# Side-chain changes in a minibinder against a MarR family regulator

The target was a MarR family DNA-binding transcriptional regulator from Roseobacteraceae.

Target sequence: MPAKTAKKPPLPADDETVEIAELGESLGFLLRIAQLRAFEAFFDELSALGLRPGEFTALWLVLRNPGMKQGAIARSLCIKPAHMTKLVDRLVTAGLIERVASPEDRRAVHLSLTPEGETFAAARKDDFLALHQAERGNLSEAEFSDLTRLLKKYSGLD

Starting minibinder sequence: LKVIDLDAAKAKFDKIVAEAGGDFKSTMQDLQEVADDEINKLFDVYSKLSKSDKKGKQDILDQLAQLSNLLWQAQNNYVAKLAAQ

In silico complex, binder last:
Amino acid sequence: MPAKTAKKPPLPADDETVEIAELGESLGFLLRIAQLRAFEAFFDELSALGLRPGEFTALWLVLRNPGMKQGAIARSLCIKPAHMTKLVDRLVTAGLIERVASPEDRRAVHLSLTPEGETFAAARKDDFLALHQAERGNLSEAEFSDLTRLLKKYSGLD
Amino acid sequence: LKVIDLDAAKAKFDKIVAEAGGDFKSTMQDLQEVADDEINKLFDVYSKLSKSDKKGKQDILDQLAQLSNLLWQAQNNYVAKLAAQ
């Protein structure tokens, strides 16, 4: 067994008056709570953008990676190809992105912003920047920079 | 304001765990896809609420938290299932 199962005293029953010691250092617990906090900050900002959370992320990746393969974006989002296809269908139906087939690789689909998608992103450039600020919450700029740097390192996105 | 059916979401999570084999990544992706579908329903209603409807917005955020707990429980149940095999 991993060393984390070594002989610690039995945990007390969970109680709001009890020290959260080991839970306060559980990455899984902290990430779940942080995600809920982030969603509270983002639902208003994402409403202003007119995008669902997954749609924002996918559109952002296409904006920063024009012509990227759909499969590569799906892998970056850690979602299955069928899930990615549904997400892309929604953005195509909204007129924001388009699929471009590759003559050299018949199974590869590439994604790019449409002219309407480019206009949409340009009109919301400040809103995209404001979303980053909303994510920060109660953290200082330096604290948030450290947090994101460490999360990238941990998740292999650096 | 009730937007999603949390009992139905739990049933979908439980079914995925019950039918899952040892493909850890695939199972986690399936669980997350169910959660994402429910998050989208919550967001769609949230985005249409008046900005002054604080109770409606809080009801949706409460449902999001409950959904997060159900997903976390399903993930733990799957890990426990793998450990028992």

All structures were computed, and each change's effect on binding was predicted rather than measured.

Candidate 1. F43Y and L64M together left predicted binding about the same. In the binder's second helix, Phe43 had nestled among target Phe43, Leu46, Ser47, Leu51, Arg52 and Pro53. Tyrosine occupied much the same site, and its hydroxyl allowed hydrogen bonds to the backbone of target Leu46 and Leu51. In the third helix, Met64 kept leucine's contact with target Phe39 and also reached target Phe43, while binder Tyr46 stopped packing against target Asp44. The new contacts brought no net benefit, and the starting design remained the parent sequence.

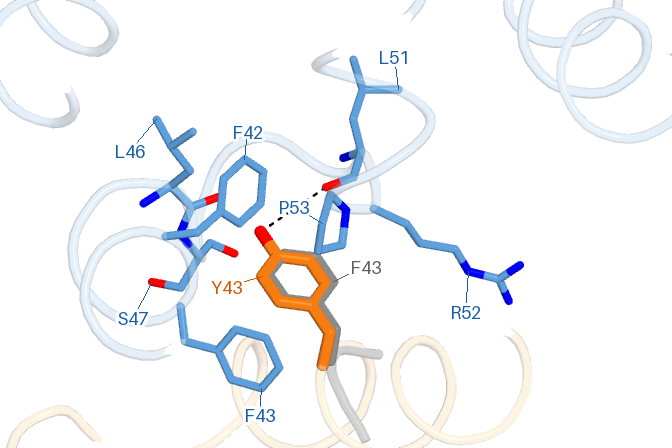
F43Y beside target Phe43, Leu46, Leu51 and Arg52, with the old side chain in gray, the new one in orange and target residues in blue. The close-ups each come from a single predicted structure, whose polar contacts are dashed; the discussion ignores those that don't recur across predictions.

Candidate 2. F43H alone was predicted to be harmless, though no improvement. The smaller, more polar ring gave up target Leu46 and Leu51, picked up Phe42, and still lay against Phe43, Ser47, Arg52 and Pro53. Binder Tyr46 again lost its packing against target Asp44. The site appeared to accept several kinds of flat ring, and the parent sequence stayed as it was.

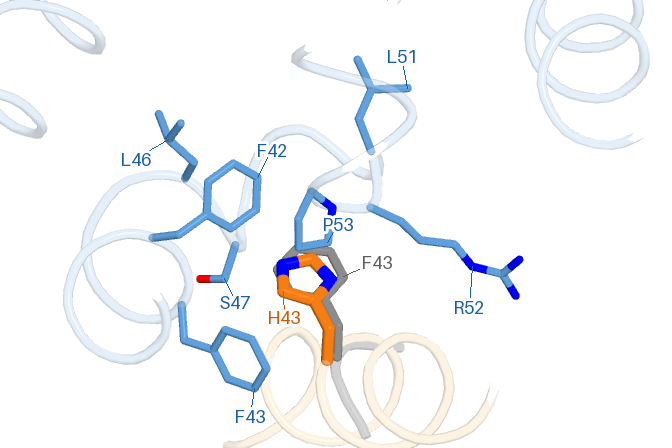
F43H among target Phe42, Phe43, Ser47, Arg52 and Pro53.

Candidate 3. With N40S and S68Y, computed binding went down. Binder Asn40 had rested against target Arg52, which the shorter serine hardly reached. At binder position 68, the bulky tyrosine traded serine's contact with target Leu36 for Gln35 and Phe39. Either the lost reach or the added bulk could have been responsible, and neither change was kept.

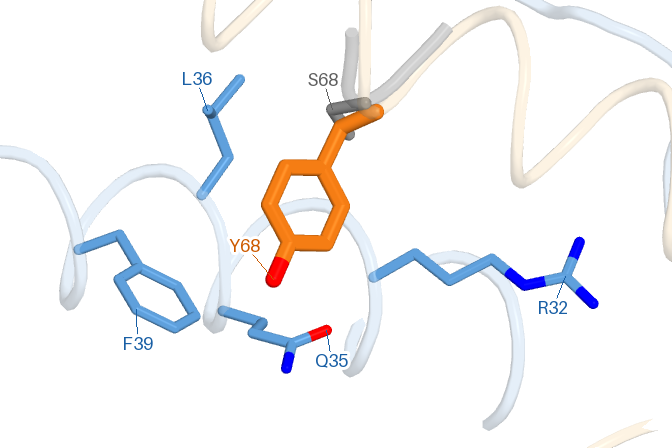
S68Y near target Arg32, Gln35, Leu36 and Phe39.

Candidate 4. The combination of D36Y, F43V, Y46F and S68E gave a predicted loss. Binder Tyr36 only grazed target His83, against which aspartate had packed. Val43 retained just target Phe43 and Pro53 from the ring's broad site. Without a hydroxyl, binder Phe46 could not hydrogen-bond to target Asp44. Binder Glu68 still touched target Leu36, and Leu61 gained contact with target Phe43. The thinner packing and missing hydrogen bond were plausible causes, and the set was discarded.

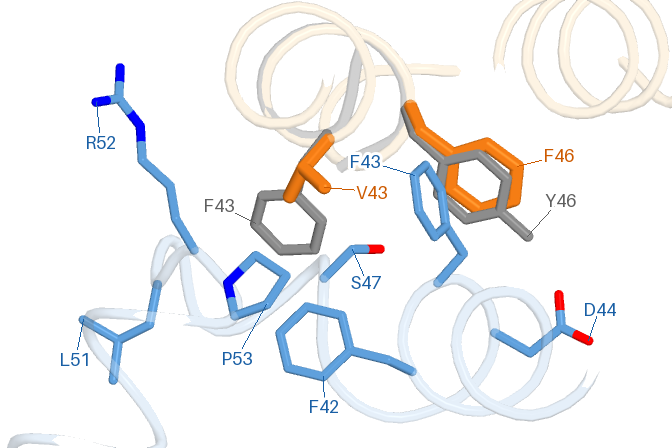
F43V and Y46F with target Phe43, Asp44, Arg52 and Pro53.

Candidate 5. S26Q, N40L, F43R and Y46F were predicted to destabilize the complex severely. In the parent sequence, Ser26 and Tyr46 had hydrogen-bonded to target Lys80 and Asp44, respectively, and both Asn40 and Phe43 had touched target Arg52. The altered binder could not be placed reliably, so its new contacts were unknown. A positive arginine near target Arg52 might have been unfavorable, but the changes could not be separated. All were dropped.

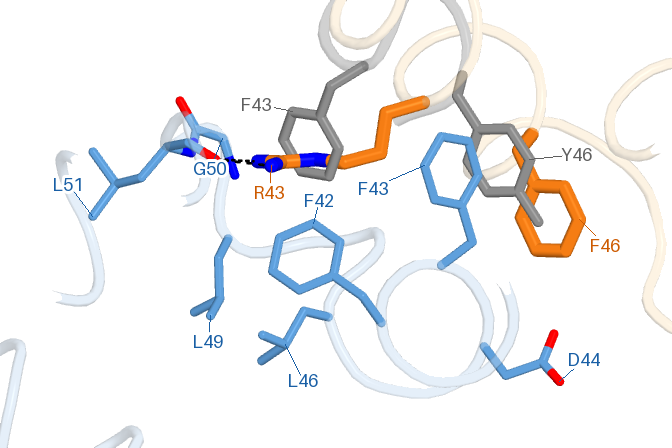
F43R and Y46F with target Phe42, Phe43, Asp44 and Leu51.

Candidate 6. L61K, in the third helix, produced a predicted gain. Leucine had lain against target Glu40, a greasy side chain beside an acidic patch. Lysine kept that packing and added a salt bridge to target Asp44. Elsewhere, binder Phe43 exchanged target Leu46 for Phe42, and packing was lost between binder Tyr46 and target Asp44 and between binder Leu64 and target Phe39. The better charge match probably outweighed those losses, and this candidate became the parent sequence.

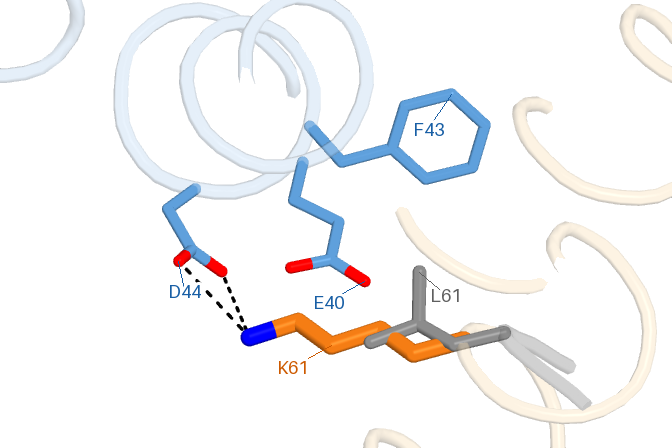
L61K beside target Glu40, Phe43 and Asp44.

Candidate 7. The modelled interface deteriorated with D30Y and E33Q. Both removed negative charges from the second helix where it faced target lysines. Binder Asp30 had formed a salt bridge with Lys80, whereas tyrosine found no stable partner. Binder Gln33 still touched target His83 but lacked glutamate's salt bridge to Lys86. Binder Asp36 also lost contact with His83. This basic patch seemed to favor acidic partners, and the parent sequence kept both.

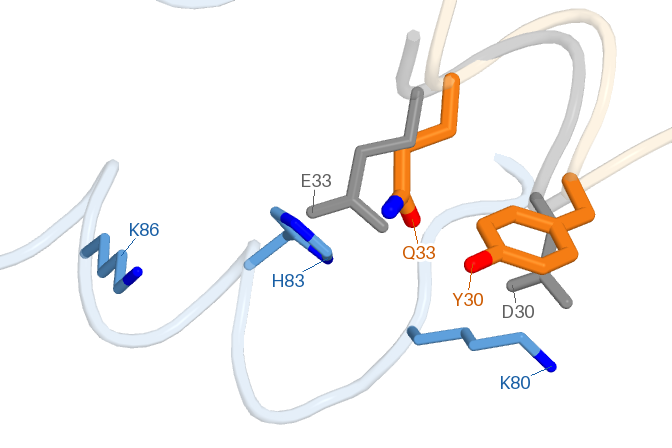
E33Q and D30Y facing target Lys80, His83 and Lys86.

Candidate 8. D30E by itself was predicted to be harmful. Glutamate preserved the charge and the salt bridge to target Lys80, but binder Asp36 no longer packed against target His83. The extra methylene may have shifted how the helix sat, suggesting that length mattered here as well as charge. Asp30 was retained.

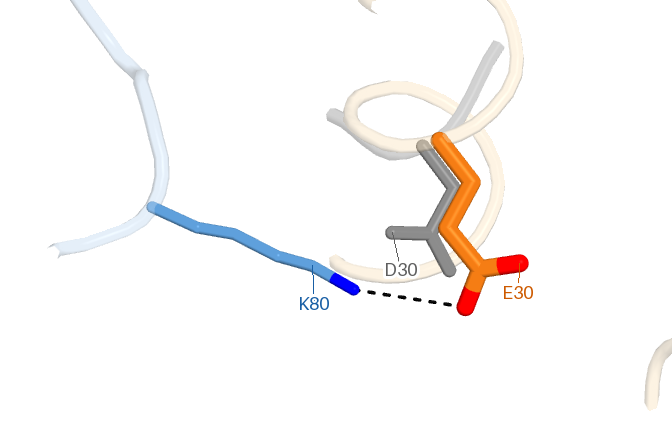
D30E next to target Lys80.

Candidate 9. When I39L, F43H, S47A and W72Y were made together, computed binding went up. Binder Leu39 covered target Phe39 and Phe43 as isoleucine had, and Ala47 preserved the contact with target Ser47. His43 kept most of the old ring's packing and hydrogen-bonded to the backbone of target Leu51. Binder Trp72 had lain against target Gly28, Phe29 and Arg32; tyrosine packed against Gly28 and Arg32 and hydrogen-bonded to the backbone of Glu25 and Phe29. These backbone bonds may have helped, although F43H alone had been neutral earlier and no single change could be credited. All four entered the parent sequence.

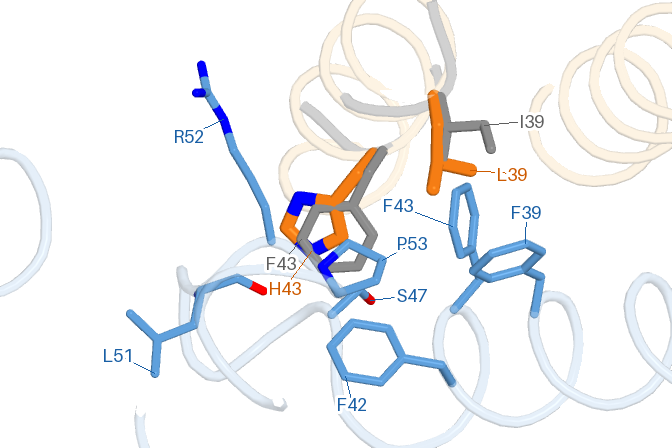
F43H and I39L among target Phe39, Phe43, Leu51, Arg52 and Pro53.

Candidate 10. D30N, L39M, Y46F and A65I led to a predicted loss. Binder Asn30 reduced the salt bridge with target Lys80 to a hydrogen bond, and Phe46 forfeited the bond to target Asp44 while touching Ser47. The larger Ile65 only brushed target Leu36 and Glu40, whereas alanine had sat against Leu36. Binder Met39 extended its packing to target Pro53, and Asn69 gained a hydrogen bond to target Arg32. These additions apparently did not compensate, and the set was not carried forward.

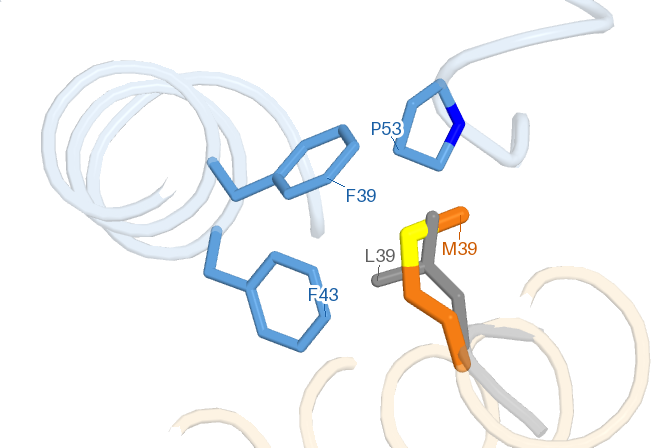
L39M against target Phe39, Phe43 and Pro53.

Candidate 11. Computed binding fell sharply with S26M, Q29K, Y46R and N69Y. In the parent sequence, Ser26 and Gln29 had held the target loop containing Cys78 and Lys80, Tyr46 had bonded to target Asp44, and Asn69 had scarcely met target Arg32. No dependable arrangement of the new complex emerged. Methionine could not replace the serine hydroxyl, and binder Lys29 might have repelled target Lys80, but these remained guesses. The parent sequence was unchanged.

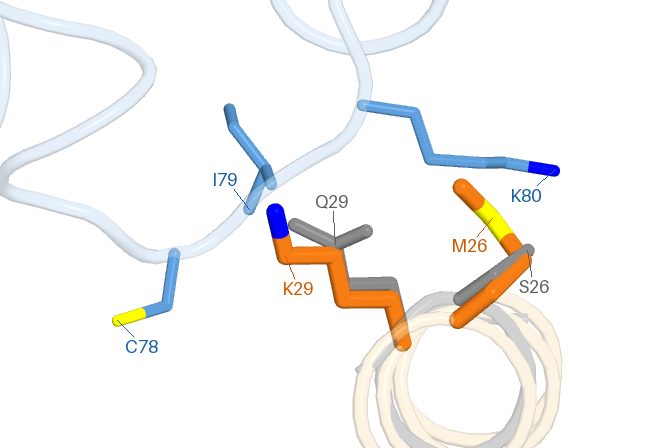
Q29K and S26M by target Cys78, Ile79 and Lys80.

Candidate 12. S26D with A65D was predicted to be very harmful. Binder Asp26 turned serine's hydrogen bond to target Lys80 into a salt bridge, which looked favorable. Asp65, however, replaced a small nonpolar contact with target Leu36 and put a negative charge near target Glu40. That repulsion was a likely cause, although a cost at position 26 could not be excluded. Both changes were rejected.

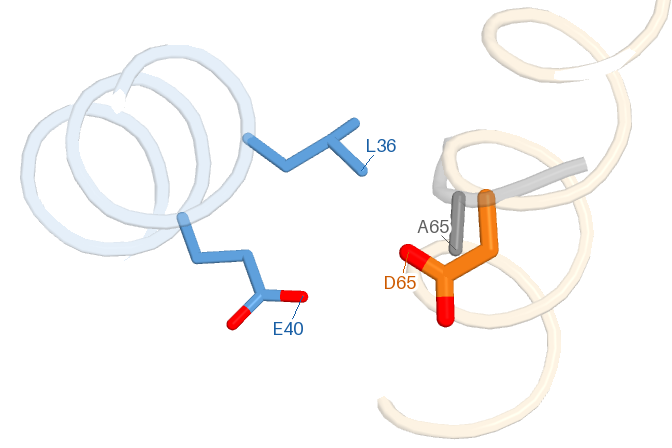
A65D near target Leu36 and Glu40.

Candidate 13. A large predicted loss followed L39I, N40D, H43F and L64Y. Binder Ile39 kept target Phe39 but lost Phe43, while restoring phenylalanine at position 43 removed the backbone bond to target Leu51. Binder Ala65 also parted from target Leu36. Yet Asp40 added salt bridges to target Arg52 and Arg90, and Tyr64 added a hydrogen bond to target Gln35 and packing against target Phe43. The contacts did not readily explain so large a decline, and none of the changes was kept.

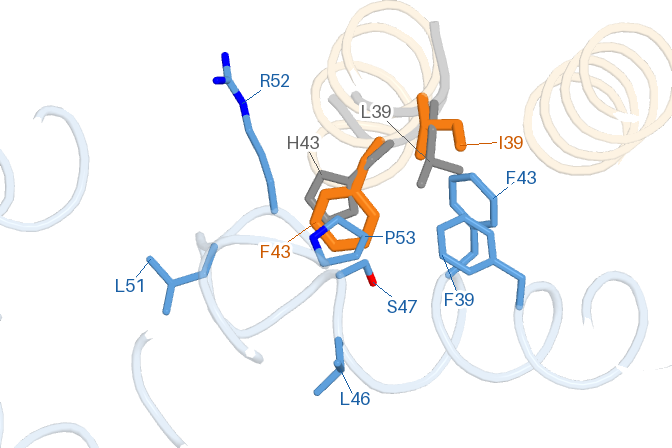
H43F and L39I with target Phe39, Phe43, Leu51 and Arg52.

Candidate 14. I60V and N69G, both in the third helix, were predicted to stabilize the complex. Valine touched target Phe43 just as isoleucine had, and glycine, like asparagine, had almost no contact with target Arg32. Both residues became smaller, but the contacts offered no explanation for the predicted gain. The pair joined the parent sequence.

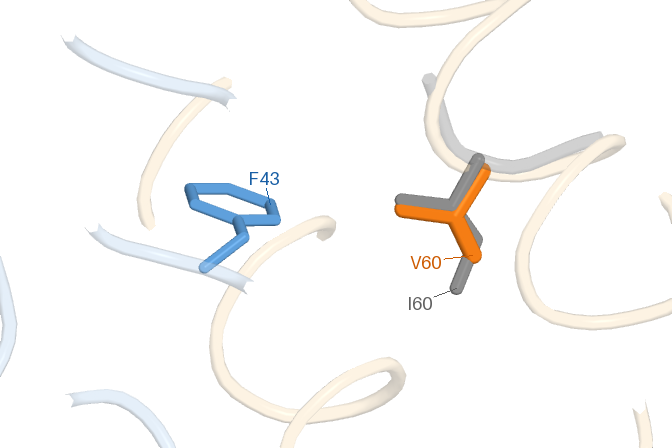
I60V beside target Phe43.

Candidate 15. With D37E and L39N, the modelled interface deteriorated. Binder Glu37 maintained aspartate's salt bridge to target Lys86. Asn39 still met target Phe39 but lost leucine's contact with target Phe43. A polar amide was probably a poor match for this aromatic surface, though the longer acid could also have contributed. Neither change was adopted.

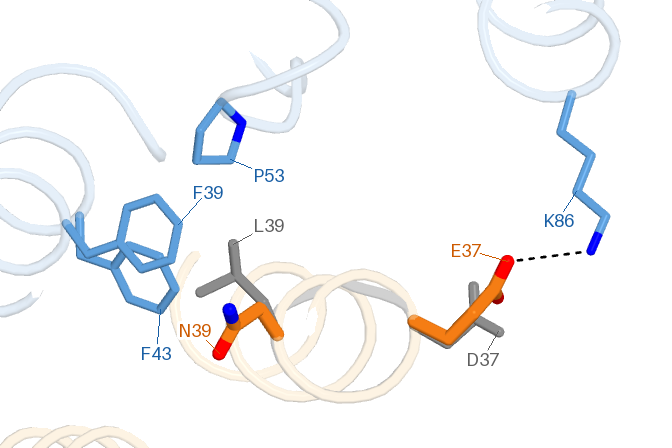
L39N and D37E with target Phe39, Phe43, Pro53 and Lys86.

Candidate 16. Q29H alone sent computed binding steeply down. Histidine preserved the hydrogen bond to the backbone of target Cys78 but lost glutamine's packing against Cys78 and Lys80. Binder Ser26 also lost its bond to target Lys80, and Glu33 its packing against target His83. The rigid ring seemed to unsettle this end of the interface, so Gln29 stayed.

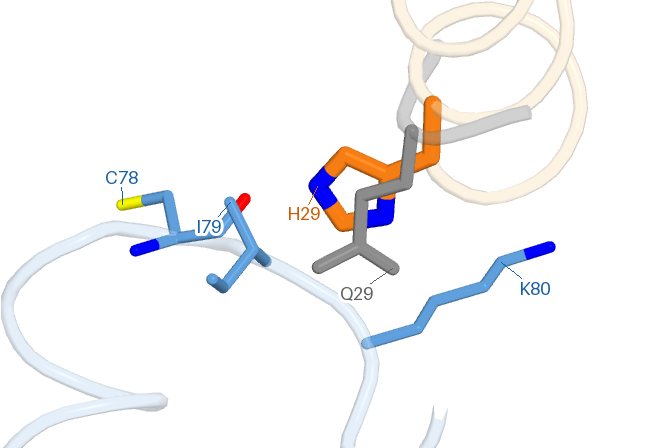
Q29H at target Cys78, Ile79 and Lys80.

The best design was candidate 14, which carried I39L, F43H, S47A, I60V, L61K, N69G and W72Y. Its interface was modelled with confidence, and it showed a large predicted gain over the starting design.

Final minibinder sequence: LKVIDLDAAKAKFDKIVAEAGGDFKSTMQDLQEVADDELNKLHDVYAKLSKSDKKGKQDVKDQLAQLSGLLYQAQNNYVAKLAAQ

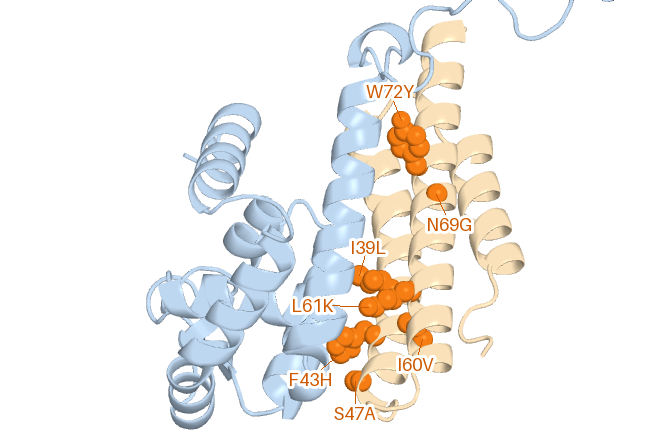
The whole final complex, with the target in pale blue, the binder in pale orange and side chains that differ from the start as orange spheres.

The predictions favored a binder matched to the target's basic, aromatic and acidic patches. Along target Cys78 to Lys86, they favored binder Ser26, a flexible Gln29 and the acids Asp30, Glu33 and Asp37. Even the modest changes D30E and Q29H lowered computed binding on their own.

Around target Phe39, Phe43 and Pro53, the models favored a nonpolar side chain such as leucine at binder position 39 and a flat ring at 43, where histidine could also bond to the target backbone. Facing target Glu40 and Asp44, they favored Lys61, the only change predicted to help in isolation, and the hydroxyl of Tyr46. Small residues at 65 and 68, with Tyr72, suited the surface around target Leu36 and Arg32.

The predictions argued against an acid close to target Glu40, against removing the acids opposite the target's lysines, and against replacing Ser26, Asn40 or Tyr46, although these lessons came from combined changes. Extra salt bridges or hydrogen bonds did not by themselves ensure better predicted binding.